# Reshaping a nanobody interface, step by step

The target is the dinitrogenase iron-molybdenum cofactor protein from Euryarchaeota.

Target sequence: MKIAVPTDSKGGLSDIIFNHFGMAPTYTVVEIVDNKISNVEIIDNTSDHYGGSESPVELLLKKNVGVVICSNLGPRAMEILREQGFDLFFTKREKVSEVIEKFIKGELERFSSDKSSCNPPKNL

Starting nanobody, numbered sequentially along its chain: QLQLVESGGGLVQAGGSLRLSCTASGSTSETGWFRQGPGKEREFVAYIDSDMRDNYYADSVKGRFTISRDNAKNTLYLQMNSLKSEDTAVYYCAAQEWQELGYLVWGKGTRVTVSS

Here is the predicted structure of the unmutated complex.
């Protein structure tokens, strides 16, 4: 199972979840095998680096990412990600390692399926 | 293609203020400001979402910087107050095109120098 999380310029397990999926400088892709982290990859989200020919969503699909975890997600981004078949989970801004641990334990909430709601779950 | 042009950079003394502008050639959904100081990596500064309901700031600029957007003019602003020498950087506007969930489109940057 592969999970993508938005991260700042450094990325990786020790970085903090970037507040917004679309504006993230990088995405950290974590692979889980037998409820353990087996691999970590950092994807650059700048058009200048890749020449702007391939979207981050296309890269995540090519890497077989099925889950996205973020702290904020705009309505259009949510629609696109759901249309592509991603499972969407909400987290507070914490270290990637802590977020992945919570996900493995089943402690993260899913984003609402209601198109009109872009807000995070209440009481966070 | 979406194009972003920053303006408003310049030389200012510590404690001073500047207002940066970023004009987009078309509609944007997610927009924000990043900066790159001498010998440093590009870092996040502020963003505003497509609904303009939430503004987010890096801890280093909270309370001093204010992001805003005029959708009618396709223009993003960064009001920078109480400037410090640490704020010296090239400031970049970044945005996603409306209806696109792709790479960020970047401006060429505007230089801000804070002298002390």
């Amino acid at each position: 199972m592969k999970i993508a999380v938005p991260t700042d310029s450094k990325g990786g397990l020790s970085d903090i979840i970037f507040n917004h999926f679309g504006m993230a400088p990088t995405y950290t892709v974590v692979e889980i095998v037998d409820n353990k982290i087996s691999n970590v990859e950092i994807i650059d989200n700048t058009s200048d680096h890749y020449g702007g020919s391939e979207s981050p969503v296309e890269l995540l699909l090519k890497k077989n990412v099925g889950v996205v975890i973020c702290s904020n997600l705009g309505p259009r981004a949510m629609e696109i990600l759901r249309e592509q078949g991603f499972d969407l989970f909400f987290t507070k801004r914490e270290k990637v390692s802590e977020v992945i641990e919570k996900f493995i334990k089943g402690e993260l909430e899913r984003f609402s399926s209601d198109k009109s709601s872009c807000n995070p779950p209440k009481n966070l | 293609q979406l194009q972003l042009v920053e303006s408003g950079g310049g030389l200012v003394q510590a404690g001073g203020s500047l207002r940066l502008s970023c004009t987009a050639s078309g509609s944007t959904s997610e927009t924000g400001w990043f900066r790159q100081g001498p010998g440093k990596e590009r870092e996040f500064v502020a963003y505003i979402d497509s609904d303009m309901r939430d503004n987010y700031y890096a801890d280093s600029v909270k309370g001093r910087f204010t992001i805003s957007r005029d959708n009618a003019k396709n223009t993003l602003y960064l009001q920078m107050n109480s400037l410090k020498s640490e704020d010296t950087a090239v400031y970049y506007c970044a945005a996603q095109e409306w209806q696109e969930l792709g790479y960020l489109v970047w401006g060429k940057g505007t230089r801000v120098t804070v002298s002390s």

All structures and binding effects described here are computed predictions, not measurements.

## The binder's CDR3 loop and its neighbours

Binder Y47 rests on target N19 and H20, L101 on a hydrophobic patch (F21, V57, A77, I80, L81), and Y103 on G52, E54 and S55. Should we worry about combining Y47->S, L101->F and Y103->W? Yes, binding is predicted to worsen. No reliable pose emerges, and no single substitution can be blamed.

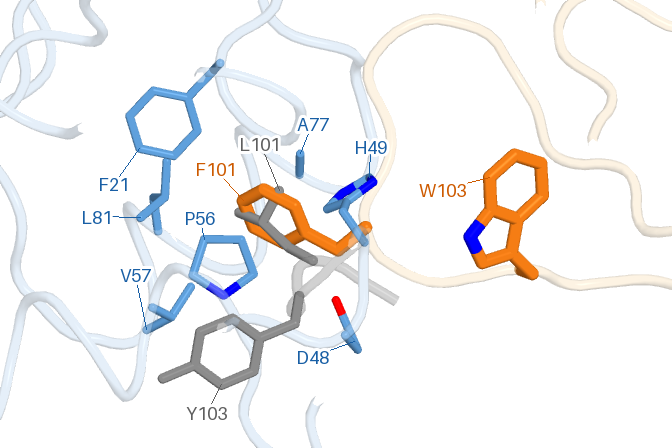
L101->F and Y103->W near target F21, V57 and L81, with old side chains gray, new ones orange and target residues blue. Dashes in these pictures mark polar contacts in a single prediction; the discussion ignores those that don't recur across predictions.

Binder Q99 only grazes target R76. Does Q99->D compromise binding? Yes, severely, in the prediction. An acid beside arginine looks attractive, but the model cannot place this variant with confidence, and so faint a contact does not explain the loss.

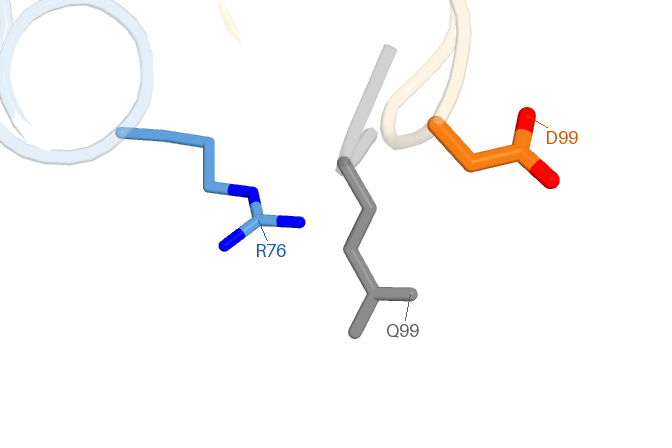
Q99->D beside target R76, overlaid on the earlier pose.

Would you expect G102->W, at a glycine brushing target N45, S55 and P56, to loosen the binder's hold? Yes, the predicted hold loosens greatly, with no dependable pose. The largest side chain may simply not fit this loop as it stands.

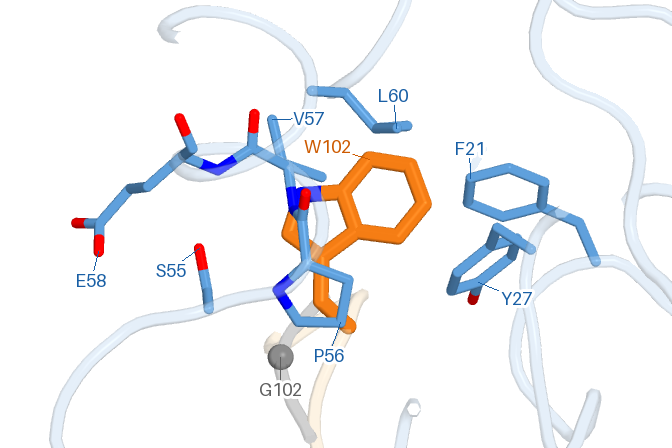
G102->W near target F21, P56 and V57, overlaid on the earlier pose.

Binder L104 lies against target M23. Is L104->W cause for concern? Yes, predicted binding is far worse. The placement becomes uncertain, perhaps because an indole crowds a spot that suits leucine.

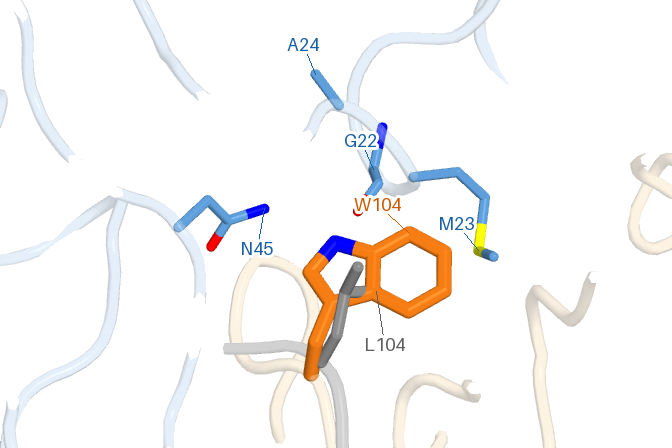
L104->W near target M23 and N45, overlaid on the earlier pose.

Binder E30 hydrogen-bonds to target H20, Y103 to the backbone of target E54, and L104 touches target M23. Do E30->D, Y103->V and L104->H together compromise binding? Yes, modelled binding falls sharply. No trustworthy structure results, though lost packing at 103 and 104 is a plausible cause.

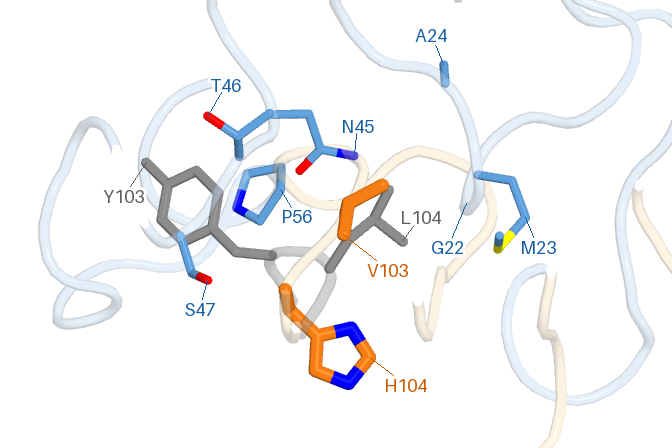
Y103->V and L104->H near target M23, N45 and P56, overlaid on the earlier pose.

Would Q99->E, at the edge of target R76, loosen the hold? No, the predicted hold is about the same, and the starting design stays. The backbone of E99 hydrogen-bonds to R76, while binder E30 loses its bond to target H20. Since glutamate is tolerated where aspartate is not, length or backbone preference probably matters more than charge.

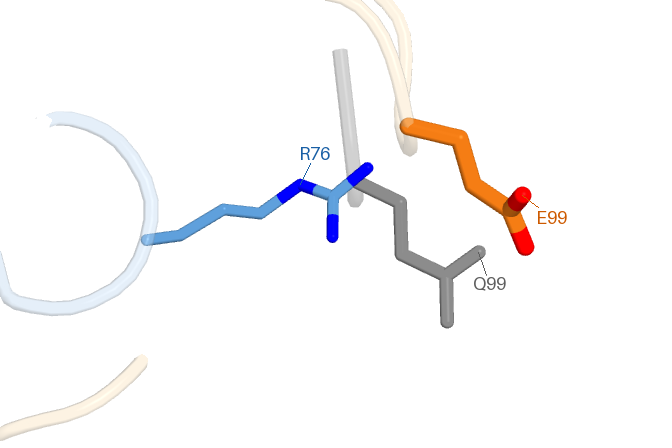
Q99->E beside target R76.

## The target's F18–M23 stretch and the binder's CDR2

Binder E30 contacts target H20 and M23, T31 skims M23, and Q96 rests on target G22. Should we fear E30->D, T31->M and Q96->E together? No, they are predicted to enhance binding, and all three carry forward in the best design so far. D30 keeps the hydrogen bond to H20, while M31 and E96 make only glancing contacts. Binder Y47 trades packing on target N19 for M23, and binder F34 leaves target P25. These contacts do not clearly explain the gain or single out one substitution.

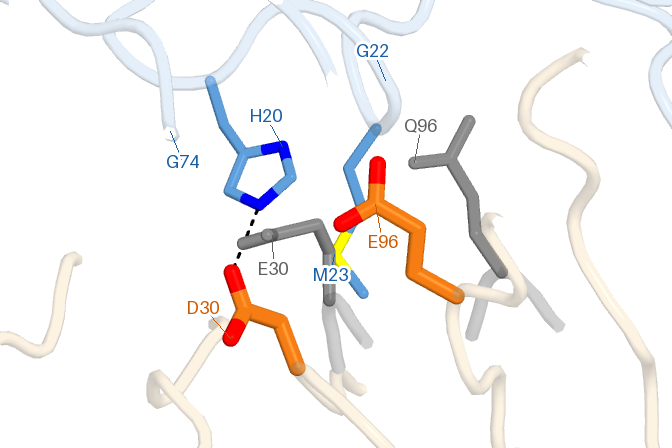
E30->D and Q96->E near target H20, G22 and M23.

Binder D51 has no lasting contact with the target. Does D51->A compromise binding? Yes, the computed loss is large. No clear pose remains, so the aspartate may be supporting the shape of the binder's own CDR2 loop.

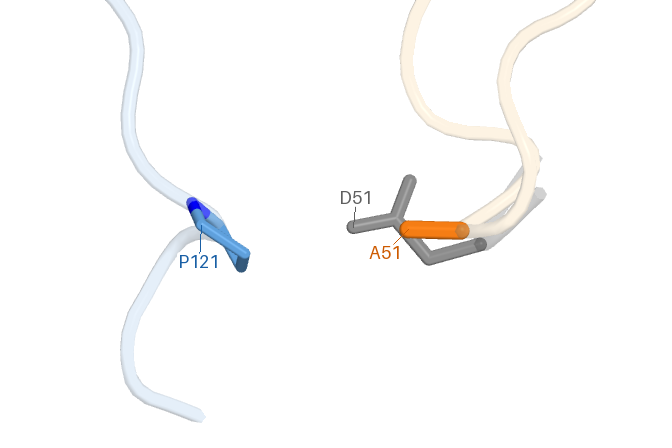
D51->A near target P121, overlaid on the earlier pose.

Binder Y56 now hydrogen-bonds to target R93, while G32 and E96 lightly touch target M23. Would you expect G32->A, Y56->H and E96->T to loosen the hold? Yes, it loosens greatly in the model, leaving the pose unresolved. Losing the R93 bond could contribute, but the three effects cannot be separated.

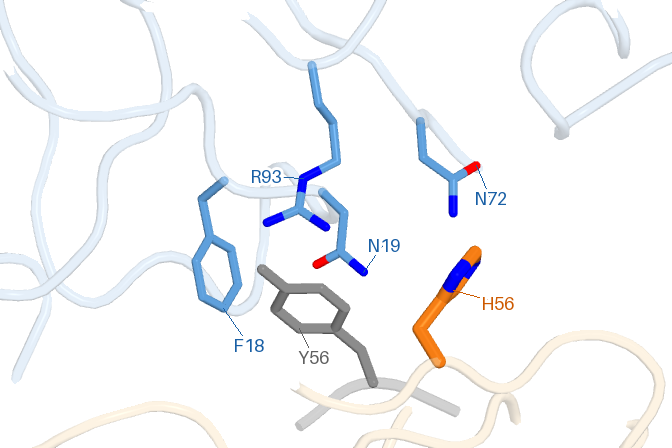
Y56->H among target F18, N19, N72 and R93.

Is D51->G a worry, given that the aspartate holds nothing on the target? Yes, binding is predicted to be much worse, with no convincing pose. Alanine and glycine both remove the carboxylate, which strengthens the case for a structural role.

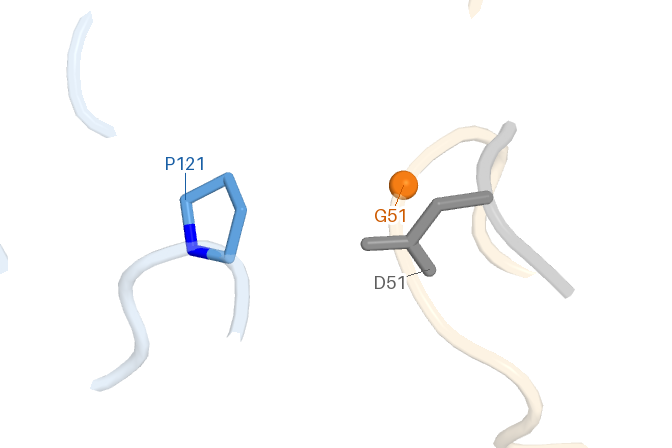
D51->G near target P121, overlaid on the earlier pose.

Binder E96 just reaches target H20, G22 and M23. Does E96->F compromise binding? No, predicted binding is intact but no better, so E96 stays. The ring packs against all three and target P56, and the binder shifts. Its L101 gains target Q84, and its Y56 swaps a hydrogen bond with target R93 for one with N19. Gains and losses may cancel.

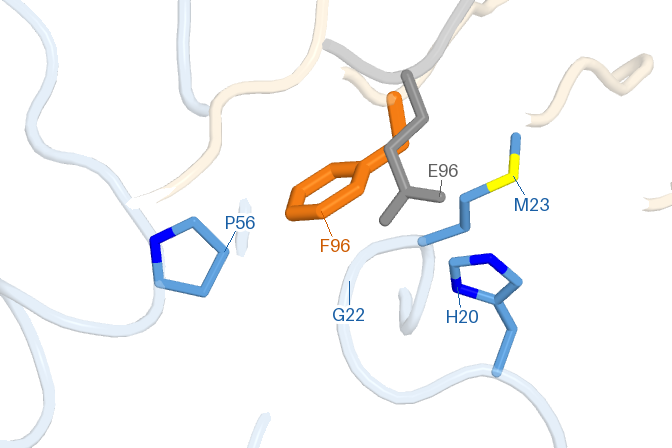
E96->F against target H20, G22, M23 and P56.

Binder L104 leans on target M23, and its backbone bonds to target S47. Would L104->S loosen the hold? Yes, the expected hold is far weaker. The model finds no assured pose, and serine is probably too small and polar to cover the methionine.

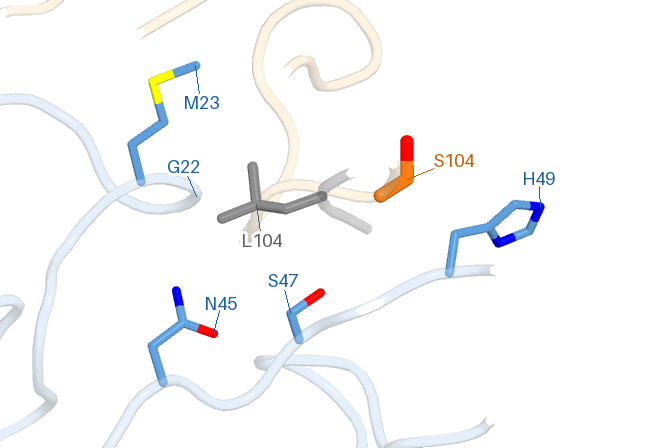
L104->S near target M23 and S47, overlaid on the earlier pose.

Binder R53 has no steady partner on the target. Should R53->S worry us? No, it seems to leave predicted binding alone, and it is not kept. Serine also finds no partner. Hydrogen bonds appear from binder D54 and E97 to target N72 and H49 respectively, without evident benefit.

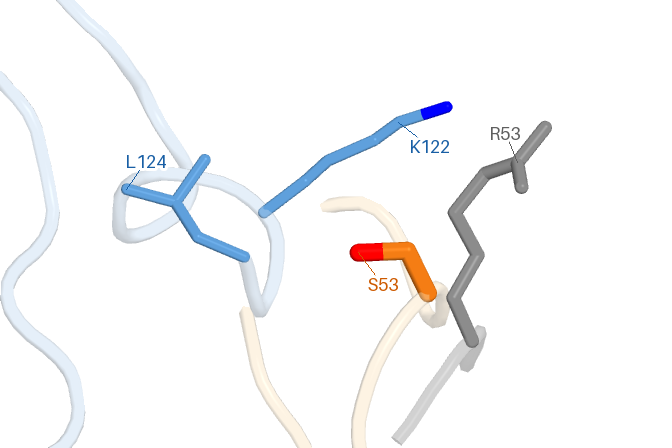
R53->S near target K122 and L124.

Binder Y47 bonds to target N19 and lies on H20 and M23, whereas D51 and R53 make no regular contact. Do Y47->S, D51->G and R53->K compromise binding? Yes, heavily, according to the model, which cannot settle on a pose. D51->G is already damaging alone, so this step says little about the other two.

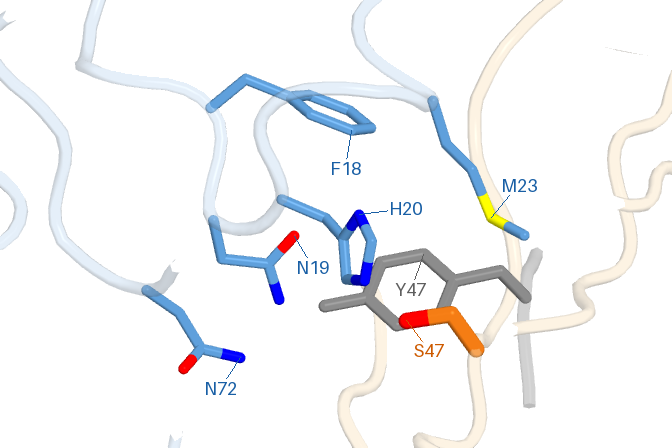
Y47->S near target F18, N19, H20 and M23.

Binder D30 and Y56 hydrogen-bond to target H20 and R93 respectively, and Y103 lies along target E54 and S55. Would you expect D30->Y, Y56->T and Y103->I to loosen the hold? Yes, the predicted hold is much looser. Without a credible pose, disruption of those two bonds is only a guess.

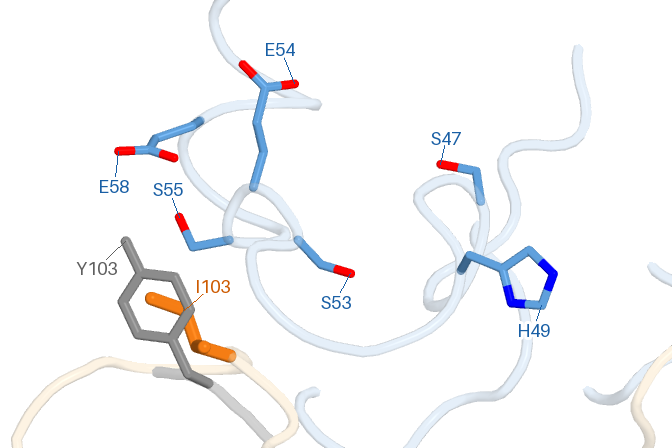
Y103->I near target S53, E54 and S55.

## The target's S53–V57 stretch and the interface rim

Should we be uneasy about Y103->R, which removes the ring from target E54 and S55? No, it is predicted to enhance binding and joins the best design so far. R103 hydrogen-bonds to the backbone of target S53 and still packs against S55. Binder F34, R42 and G102 gain contacts with target P25, T46 and N45 respectively. A long, positive hydrogen-bond donor plausibly suits this polar, acidic loop.

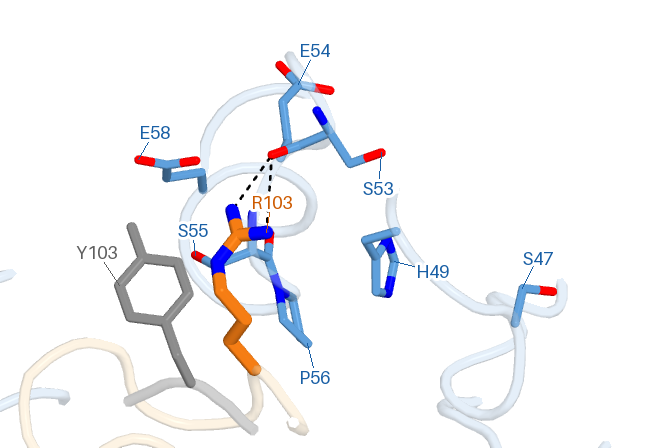
Y103->R near target S53, E54, S55 and E58.

Does R53->D, reversing the charge of a binder residue with no stable target contact, compromise binding? No, computed binding is about the same, and R53 stays. D53 also remains unengaged, though binder S29 gains a hydrogen bond and E96 a salt bridge, both with target R76. Position 53 appears tolerant.

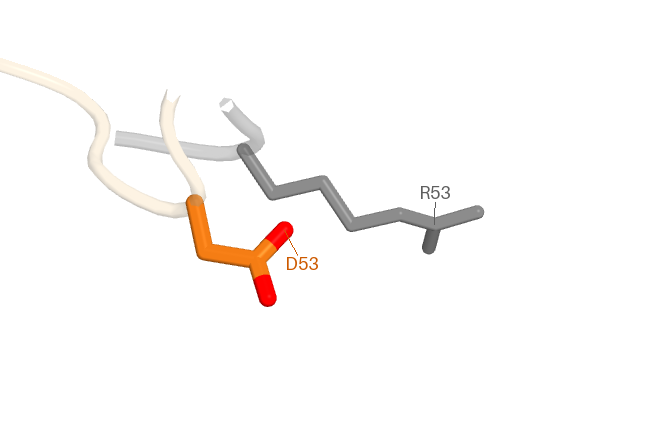
R53->D, with no target residue close enough to draw.

With R103 now next door, would L104->S loosen the hold, given that leucine still rests on target M23? Yes, the modelled hold weakens greatly. Serine bonds to the backbone of target G22 and the pose shifts. Binder W98 gains target A77, among other new contacts, but F34 leaves target T46 and Y56 leaves target F18 and R93. A hydrogen bond apparently cannot replace leucine's hydrophobic fit.

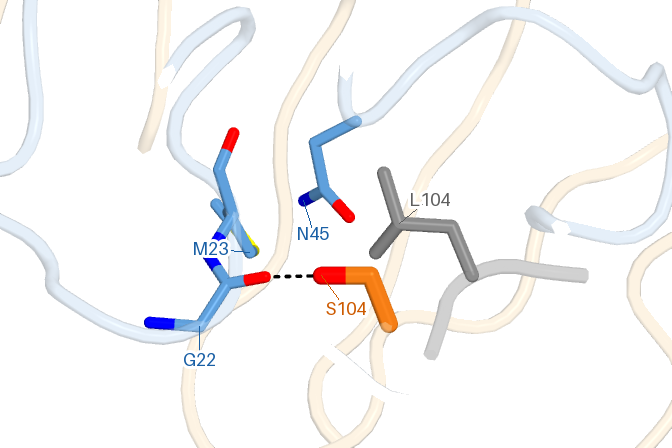
L104->S near target G22, M23 and N45.

Binder G102 hydrogen-bonds through its backbone to target N45. Should we worry that G102->F might wreck binding? No, binding is predicted to improve, and the substitution is kept. F102 packs against target F21, G22, P56, V57, A77, I80 and L81, largely the patch first occupied by binder L101, whose backbone now bonds to target S55. Burying a ring there probably explains the gain. Tryptophan's earlier loss may reflect its greater bulk or the different surrounding sequence, which included Y103.

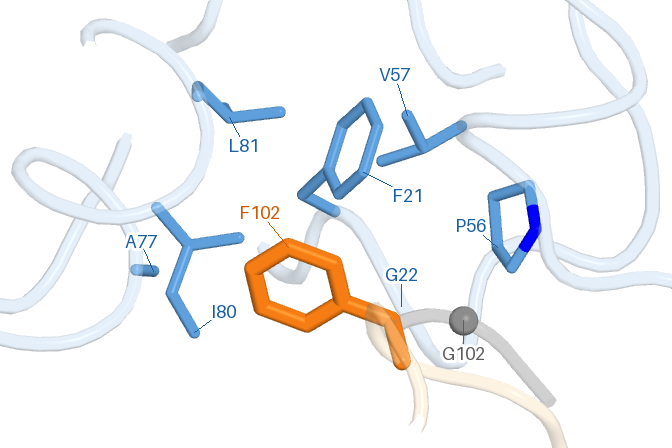
G102->F among target F21, G22, P56, V57, A77, I80 and L81.

## The whole interface

The best design overall carries E30->D, T31->M, Q96->E, G102->F and Y103->R. It has a confidently modelled interface and is predicted to bind far better than the start.

Final sequence: QLQLVESGGGLVQAGGSLRLSCTASGSTSDMGWFRQGPGKEREFVAYIDSDMRDNYYADSVKGRFTISRDNAKNTLYLQMNSLKSEDTAVYYCAAEEWQELFRLVWGKGTRVTVSS

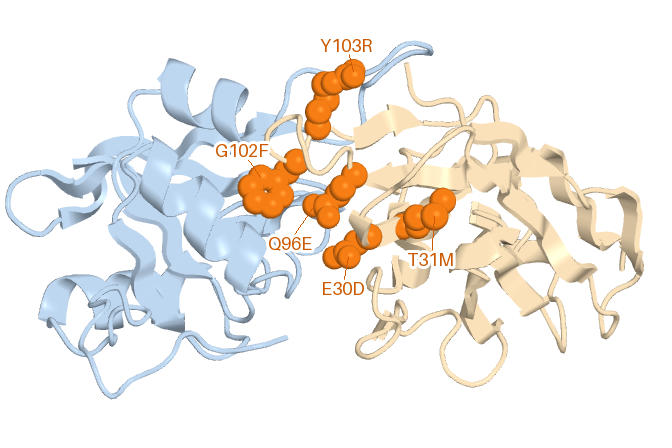
The final complex, with the target pale blue, the binder pale orange and side chains that differ from the start as orange spheres.

The predictions favor a binder whose CDR3 matches three neighbouring surfaces: phenylalanine at 102 for the target's hydrophobic patch, with L101 alongside; arginine at 103 for its polar S53–S55 loop; and leucine at 104 for its M23. They also favor keeping an acidic partner at 30 for target H20, and tyrosines at 47 and 56 around target N19, although these positions change only in combinations.

Binder position 53 tolerates serine or aspartate, 96 accepts phenylalanine, and 99 accepts glutamate, all without predicted gain. The predictions argue against serine or tryptophan at 104, aspartate at 99 and, at least in the starting loop, tryptophan at 102. They also favor leaving binder D51 alone, even though it makes no steady contact with the target.